Engineer: The binder covers a patch of helices and loops on holo-[acyl-carrier-protein] synthase from Actinomycetes. It is an antibody Fv, with each chain numbered sequentially.

The target is: MTVVGIGVDLVHVPSFADQLEQPGTTFATAFLPGERSDVRSRPSDSARHFAVRWAAKEAVVKAWSASLHGEPPVMDEQVHHLIEVVADAWGRPRIRLHGEVAKHLDGHALEVSLSHDGDYAIAYVVLSR

The starting design is: VH: QVQLQQSDAELVKPGASVKISCKASGYNFLVNDMHWAKQKPEQGLEWIGYIDPLDGETKYNEKFKGKATLTADKSSSTAYMQLNSLTSEDSAVYFCKRFTLKHWGQGTTLTVSS VL: DIQMTQSPASLSVSVGETVTITCRASENVKGELAWYQQKQGKSPQLLVYAASTLADGVPSRFSGSGSGTQYSLKINSLQSEDFGSYYCQHMYGYPYTFGGGTRLEIK

Computed backbone of the complex, before any changes:
């Protein structure tokens, strides 16, 4: 496996929570049933759990974009719902891809690491082929 | 300002059904699950279940399966709880509440009386 | 189901005293524990979540603590507006069970 892209995204949790709360926004639709279920299992800290998943989706987009250096983009702006953060019984994250994103990244591997400190959540993604 | 406005008190006969509403305003209704709880004076609070207003996913306390049915209407930002086959044991105050946040509805008193 | 045993069931105290209310879970709830205050005829109000995090707008005389199966709500220097009922609730797995409540009364 050879690394072809790296992505990182840093999210300010209070600002993200404010955006998520705005009436009429579509941010909530980025999160799949499995992700909403996982946030539900962490009820005391839902804003941070949503924020770190958003960061992971953004980091995947950035890692994929970096792998296309010198090439035109192949994604449209509605890809966040096609990038799912899943967790095992011990809370260890991985990325599951859906739809057109899964097709474009067939044969690639994604590794993800998530962290938070204070008001910030961060995701780091390695895309390999 | 976040507000959860519940429907008015109900006085009903045994065997009937009732549908309690909870209208949300001041926040994005689709972000959080809507939870429901029952309170009888002598028995404290019981968790009934939740609905995810985005996709309709529900989870019920086993005690209330078959008794309660949770629905949500995205366009009106309103959650509903239907209670079926009412008995005197269903007489209580029923609350809606946002998932783990501080906002509760004002409560709906249900009286089941022959 | 995880049972929540709340004690005491009632408590008669004076303004200015310090009060501790406890909840014991039948299983480890990993800090997914909330405390509520309820005035007669009103809906419950969140005081503490995540065992120890004070909800926005709650006076600093309230504090939550605990881990595993043992949790406490402490009220320092009780005020007249603090009388009412208190409930704990765990949110670690379904159903989200409440404690039986503590009625806090003026002496």
């Amino acid at each position: 496996m050879t690394v072809v892209g790296i992505g990182v995204d840093l999210v300010h949790v209070p600002s993200f929570a404010d955006q998520l709360e705005q009436p009429g926004t579509t941010f909530a639709t980025a999160f799949l049933p499995g992700e909403r279920s996982d946030v539900r299992s962490r009820p005391s800290d839902s804003a941070r759990h949503f924020a770190v998943r958003w960061a992971a989706k953004e980091a995947v987009v950035k890692a994929w974009s970096a792998s296309l250096h010198g090439e035109p983009p192949v994604m449209d702006e509605q890809v966040h719902h096609l990038i799912e953060v899943v967790a095992d019984a011990w809370g260890r994250p991985r990325i599951r891809l859906h739809g057109e994103v899964a097709k474009h990244l067939d044969g690639h591997a994604l590794e993800v690491s998530l962290s938070h400190d204070g008001d910030y959540a961060i995701a780091y993604v390695v895309l390999s082929r | 300002q976040v507000q959860l406005q519940q429907s008015d008190a109900e006085l009903v006969k045994p065997g009937a059904s009732v549908k309690i509403s909870c209208k949300a305003s001041g926040y994005n209704f689709l972000v959080n699950d809507m939870h429901w709880a029952k309170q009888k004076p002598e028995q404290g609070l019981e968790w009934i279940g939740y609905i995810d207003p985005l996709d309709g996913e529900t989870k019920y306390n086993e005690k209330f399966k078959g008794k309660a049915t949770l629905t949500a209407d995205k366009s009106s930002s309103t959650a509903y709880m239907q209670l079926n086959s009412l008995t005197s044991e269903d007489s209580a105050v029923y609350f809606c509440k946002r998932f783990t946040l501080k906002h509760w509805g004002q409560g709906t008193t249900l009286t089941v009386s022959s | 189901d995880i049972q929540m045993t709340q004690s005491p069931a009632s408590l008669s105290v004076s303004v200015g005293e310090t009060v501790t209310i406890t909840c014991r879970a039948s299983e480890n709830v990993k800090g997914e524990l909330a405390w509520y205050q309820q005035k007669q005829g009103k809906s419950p109000q969140l005081l503490v979540y995540a065992a120890s995090t004070l909800a926005d707008g709650v006076p600093s005389r309230f504090s939550g603590s605990g881990s595993g199966t043992q949790y406490s709500l402490k009220i320092n220097s009780l005020q007249s507006e603090d009388f009412g009922s208190y409930y704990c609730q765990h949110m670690y797995g379904y159903p989200y069970t409440f404690g039986g409540g503590t009625r806090l009364e003026i002496k």

What does that surface offer?

Analyst: The target's helices present Leu20, Glu21, Arg36 and Arg40, and a loop carries Pro43 and Ser44. Every structure and binding effect here, however plausible, is computed rather than measured.

Engineer: The starting design is our template. In the first round, does VL Tyr49Gly improve binding?

Analyst: No, the prediction is a regression. This framework tyrosine rests against target Ser44, and glycine probably leaves that loop less supported. The variant has no reliable pose, so its contacts are unknown.

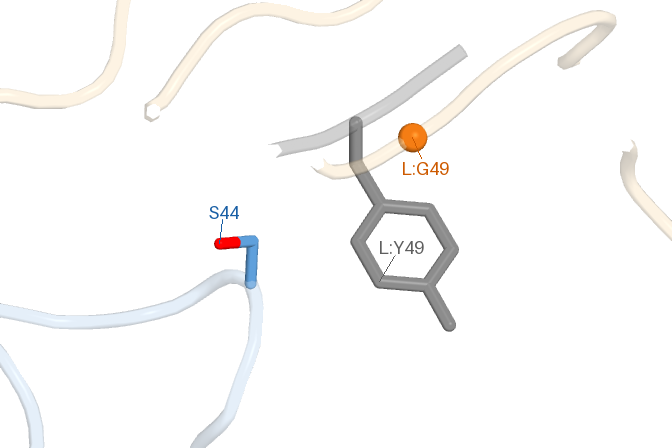
VL Tyr49Gly beside target Ser44, with the old side chain gray, the new one orange and target residues blue. Only one of the repeated predictions is pictured each time, with dashes for its possible hydrogen bonds; the text follows the consensus of the predictions, so the two can differ.

Engineer: Does VH Thr100Ser lose affinity?

Analyst: Yes, affinity is predicted to fall. This CDR-H3 threonine makes no steady target contact and the variant's placement is uncertain, so contacts don't explain it. Serine may leave the loop too flexible.

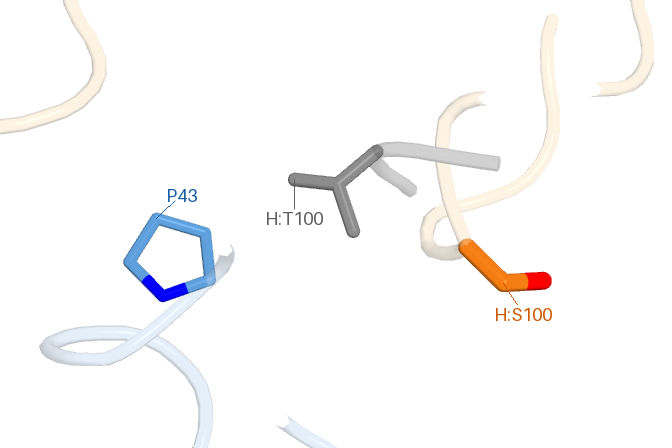
VH Thr100Ser near target Pro43, with the variant laid onto the template's pose.

Engineer: With VH Asn28Thr and VL Ala50Asn, is binding tightened or loosened?

Analyst: Greatly loosened, by the look of the prediction. VH Asn28 in CDR-H1 hydrogen-bonds to target Thr25 and the Leu20 backbone, and lies against Glu21, bonding backbone to backbone. VL Ala50 in CDR-L2 only grazes target Ser44. Threonine may lack the reach of asparagine's amide, but no clear pose emerges and either mutation could be responsible.

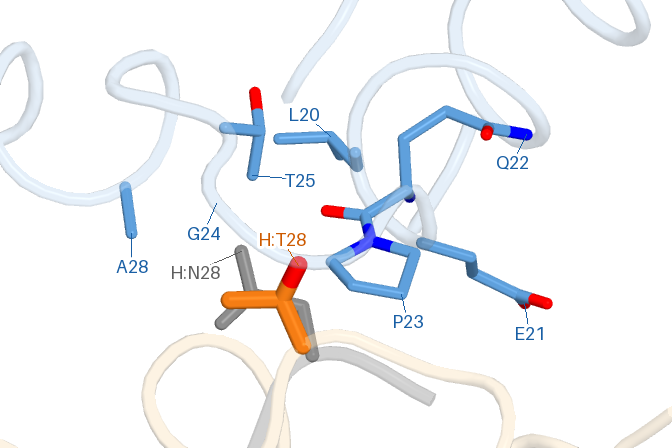
VH Asn28Thr with target Leu20, Glu21 and Thr25.

Engineer: Is VH Val31Leu an improvement?

Analyst: No, a large computed regression, with no dependable pose. This CDR-H1 valine nestles against target Leu20 while its backbone hydrogen-bonds to Arg36. Leucine is just as hydrophobic but longer, which suggests a tight space.

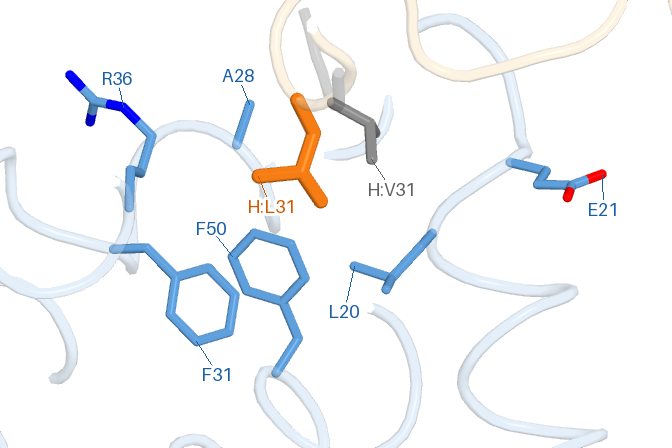
VH Val31Leu among target Leu20, Phe31, Arg36 and Phe50.

Engineer: Do VH Asn28Arg and VL Glu32Gln together cost affinity?

Analyst: Yes, a great deal in the prediction, and the docking becomes uncertain. Long, charged arginine may not reproduce the close hydrogen bonds of VH Asn28. VL Glu32 in CDR-L1 touches target Pro43 and hydrogen-bonds to Ser44 and its backbone, and neutral glutamine could weaken those bonds. Their effects can't be separated.

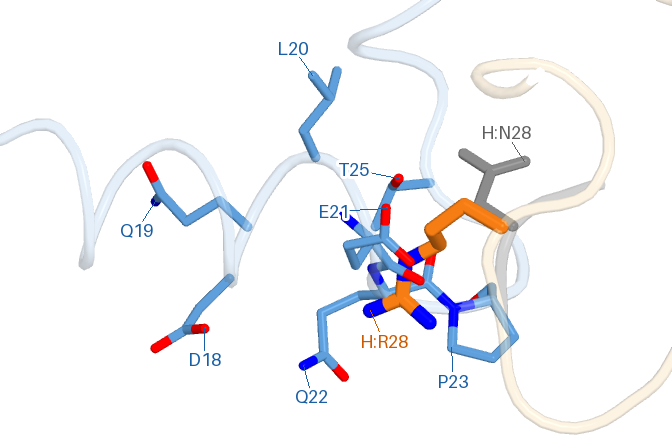
VH Asn28Arg near target Leu20, Glu21 and Thr25, with the variant laid onto the template's pose.

Engineer: Do VH Asp33Glu and VL Tyr96Phe tighten or loosen binding?

Analyst: The modelled binding is much looser. Both residues meet target Arg40: VH Asp33 in CDR-H1 lies against it in a salt bridge, and VL Tyr96 in CDR-L3 hydrogen-bonds to its backbone. Glutamate lengthens the acid and phenylalanine removes the hydroxyl. Either could unsettle the site, and the variant can't be placed reliably.

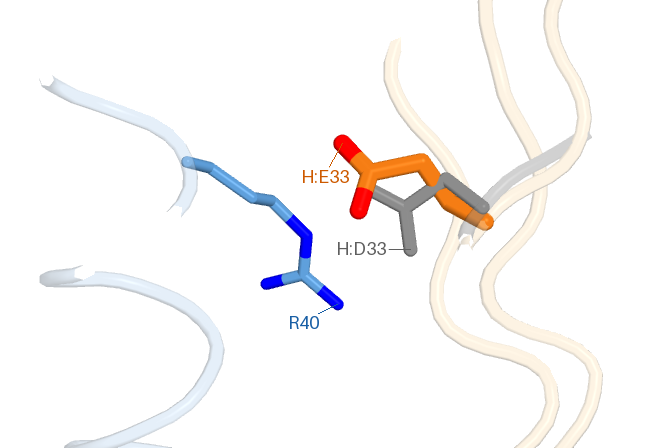
VH Asp33Glu beside target Arg40.

Engineer: Does combining VH Asn28Tyr with VH Tyr50Glu improve things?

Analyst: No, a steep regression is predicted, without a trustworthy pose. A bulky ring replaces the VH Asn28 amide. In CDR-H2, VH Tyr50 packs against target Arg40 and hydrogen-bonds to it, and glutamate offers a complementary charge but no ring. VH Asn28 has only changed alongside other residues, so its own importance remains an inference.

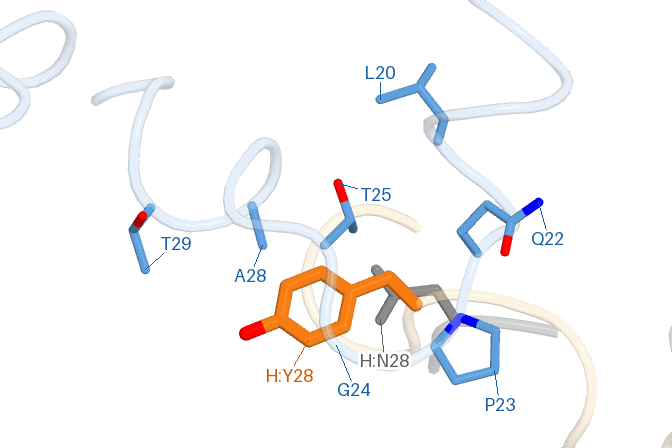
VH Asn28Tyr with target Leu20, Pro23 and Thr25.

Engineer: Does VH Leu30Phe lose affinity?

Analyst: No, predicted affinity is about preserved, and the template stays. This CDR-H1 position hydrogen-bonds to target Arg36 through its backbone, which phenylalanine does equally. The neighboring bond from VH Val31 to Arg36 disappears, and the ring gains no contact.

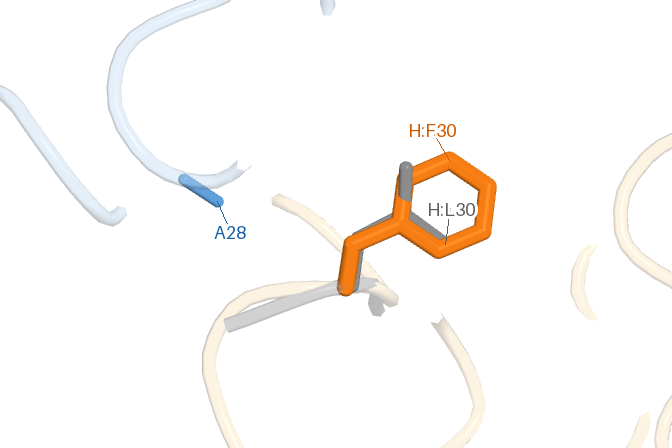
VH Leu30Phe near target Ala28.

Engineer: With VH Tyr27Gly, is binding tighter or looser?

Analyst: Far looser, as computed, with no settled pose. The tyrosine only brushes target Glu21 and Pro23, hardly enough to explain that. Its ring may brace CDR-H1, whereas glycine would let the loop move.

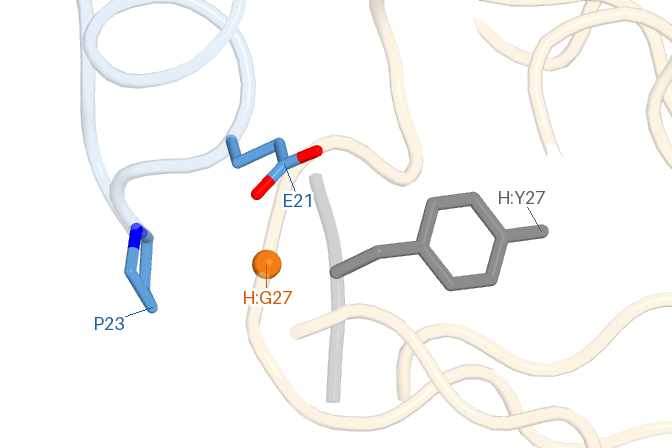
VH Tyr27Gly near target Glu21 and Pro23.

Engineer: Does VH Asp33Asn represent an improvement?

Analyst: No, a large predicted regression. Asparagine is about the size of aspartate but can't form the salt bridge with target Arg40. The variant's pose is unresolved, though the charge probably matters.

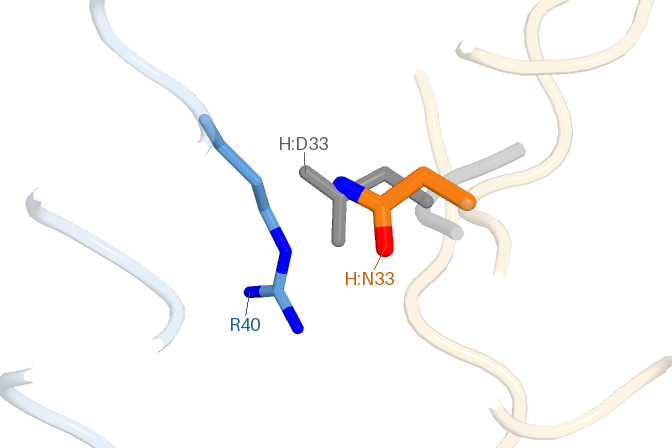
VH Asp33Asn beside target Arg40.

Engineer: Is affinity lost with VL Met91Trp?

Analyst: Yes, the prediction shows a loss. This CDR-L3 methionine lies against target Pro43. A flexible side chain can mold itself around proline, while rigid tryptophan may crowd it, though there is no firm pose to confirm that.

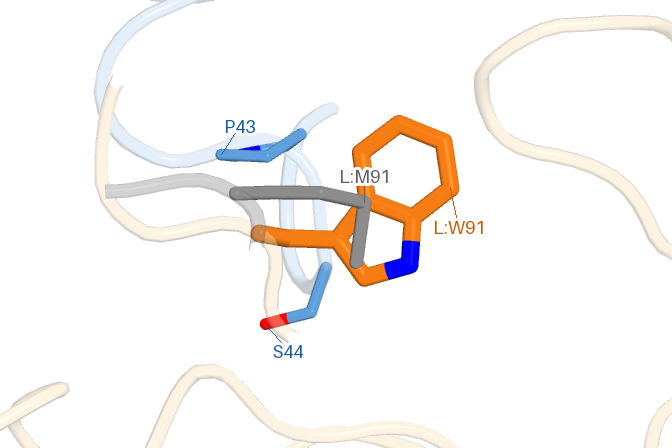
VL Met91Trp near target Pro43 and Ser44.

Engineer: Do VH Leu30Val and VL Ala50Arg tighten binding or loosen it?

Analyst: They are expected to loosen it sharply, and the placement is doubtful. Valine's branching could distort the backbone that bonds to target Arg36, or arginine could be too big where alanine just reaches Ser44. Neither can be singled out.

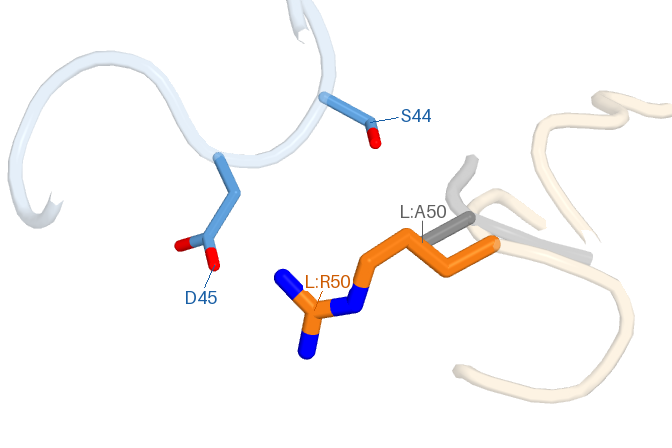
VL Ala50Arg near target Ser44 and Asp45.

Engineer: Is VH Asp33Glu alone an improvement?

Analyst: No, a predicted regression, again without a secure pose. It is milder than with VL Tyr96Phe, hinting that losing the hydroxyl added harm. Since asparagine also fares poorly here, target Arg40 seems to need both aspartate's charge and its short reach.

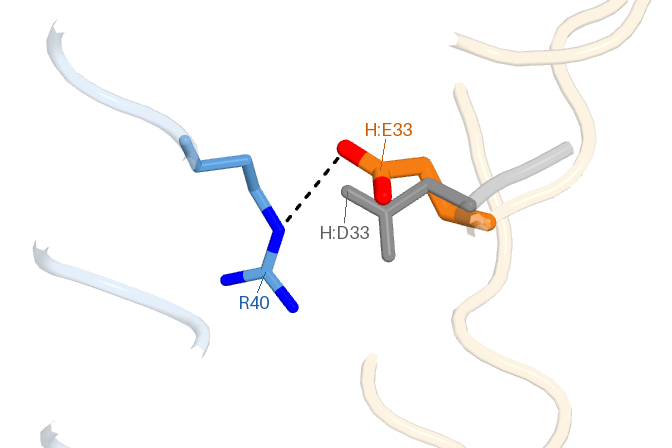
VH Asp33Glu on its own, with target Arg40.

Engineer: Does VH Leu101Tyr lose affinity?

Analyst: No, it gains predicted affinity and becomes the template. The CDR-H3 leucine has no steady target contact, whereas tyrosine reaches Ser44 and packs against it. VH Lys102 also gains a salt bridge to target Glu21, while VH Phe99 loses its packing with Arg40. The longer, polar-tipped ring plausibly suits this loop.

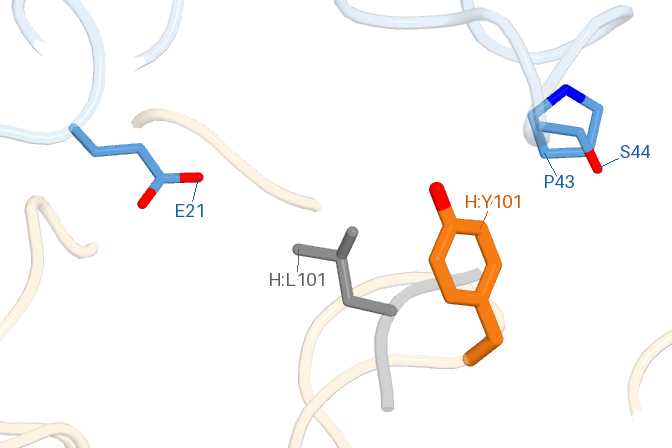
VH Leu101Tyr with target Glu21, Pro43 and Ser44.

Engineer: On that template, does VH Thr100Pro tighten or loosen binding?

Analyst: It tightens it greatly in the prediction, and is carried forward. Threonine now touches target Pro43, and proline keeps that contact. VH Phe99 returns to target Arg40 and VH Tyr101 hydrogen-bonds to the Ser44 backbone, although the VH Lys102 salt bridge goes. Proline may hold CDR-H3 in a suitable shape, which would also fit the earlier loss with the more flexible serine.

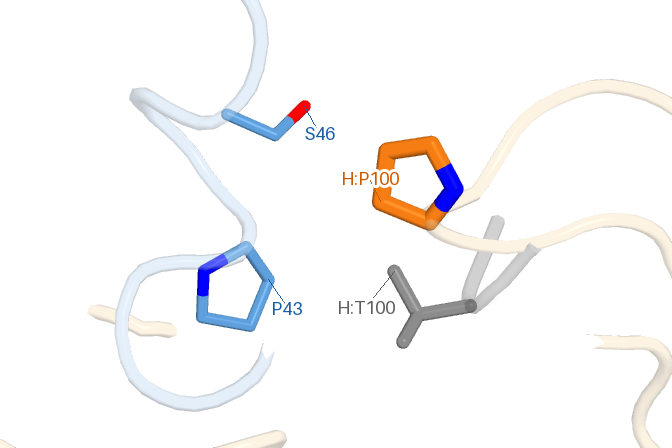
VH Thr100Pro near target Pro43 and Ser46.

Engineer: Does adding VH Asn32Tyr and VH Thr58Ile improve binding?

Analyst: Yes, an improvement is predicted, and both join the template. In CDR-H1, VH Asn32 only skims target Arg36, while tyrosine lies against Glu21 and hydrogen-bonds to it, a natural role for a hydroxyl-bearing ring. VH Phe99 also gains contact with target Ser46. VH position 58 in CDR-H2 has no steady target contact before or after, but neither mutation is tested alone, so the credit stays with the pair.

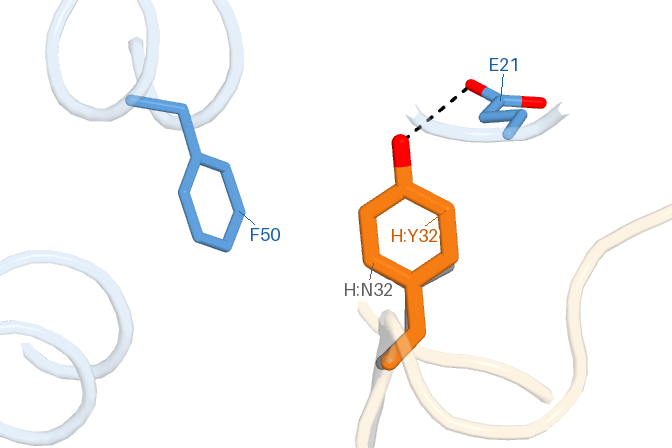
VH Asn32Tyr near target Glu21 and Phe50.

Engineer: Does VH Phe99Trp lose affinity?

Analyst: No, computed affinity is roughly preserved, so the template keeps phenylalanine. Tryptophan retains this CDR-H3 position's packing with target Arg40, Pro43 and Ser46 and adds Val39, while VL Tyr94 comes against Arg40. There seems to be room for the larger ring, but the extra contacts bring no evident gain.

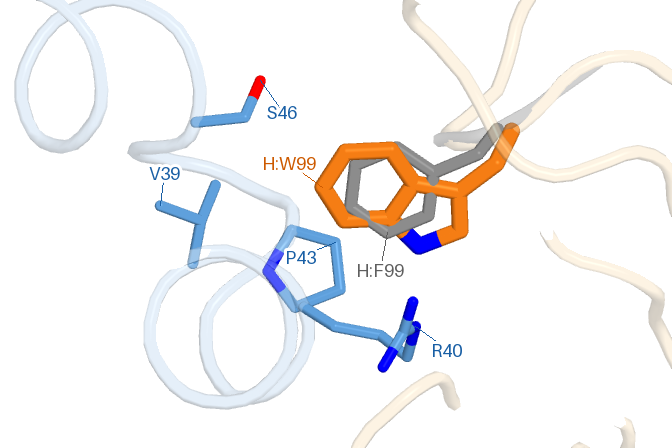
VH Phe99Trp among target Val39, Arg40, Pro43 and Ser46.

Engineer: Which design is best overall?

Analyst: The one carrying VH Asn32Tyr, Thr58Ile, Thr100Pro and Leu101Tyr, with VL unchanged. It is predicted to bind far better than the start, and its interface is modelled with confidence.

Its sequence is: VH: QVQLQQSDAELVKPGASVKISCKASGYNFLVYDMHWAKQKPEQGLEWIGYIDPLDGEIKYNEKFKGKATLTADKSSSTAYMQLNSLTSEDSAVYFCKRFPYKHWGQGTTLTVSS VL: DIQMTQSPASLSVSVGETVTITCRASENVKGELAWYQQKQGKSPQLLVYAASTLADGVPSRFSGSGSGTQYSLKINSLQSEDFGSYYCQHMYGYPYTFGGGTRLEIK

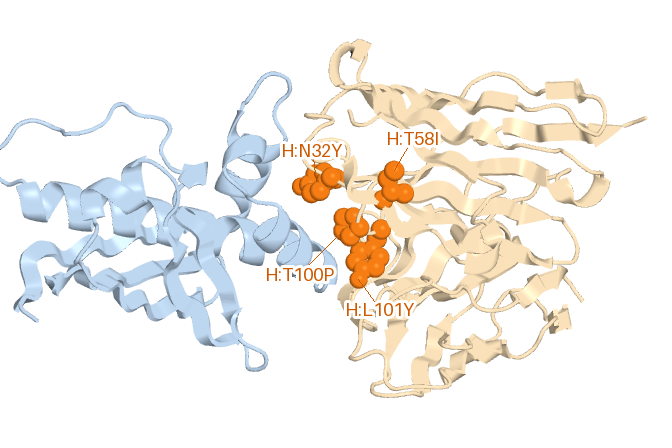
The whole final complex, with the target pale blue, the binder pale orange and side chains that differ from the start as orange spheres.

Engineer: So what does this target want from a binder?

Analyst: At the target's arginines, the predictions favor short acids and aromatic packing: VH Asp33 and Tyr50 at Arg40, and VH Asp52 bridging Arg36 and Arg40. Around target Leu20 and Glu21, they favor compact VH Val31, hydrogen bonding from VH Asn28 and Tyr32, and the positive charge of VH Arg98. Along target Pro43 and Ser44, they favor an aromatic at VH 99, VH Pro100 and Tyr101, flexible VL Met91 and hydrogen bonding from VL Glu32.

They disfavor lengthening or neutralizing VH Asp33, enlarging VH Val31 or VL Met91, serine at VH 100, and glycine in place of VH Tyr27 or VL Tyr49, however slight those tyrosines' contacts look.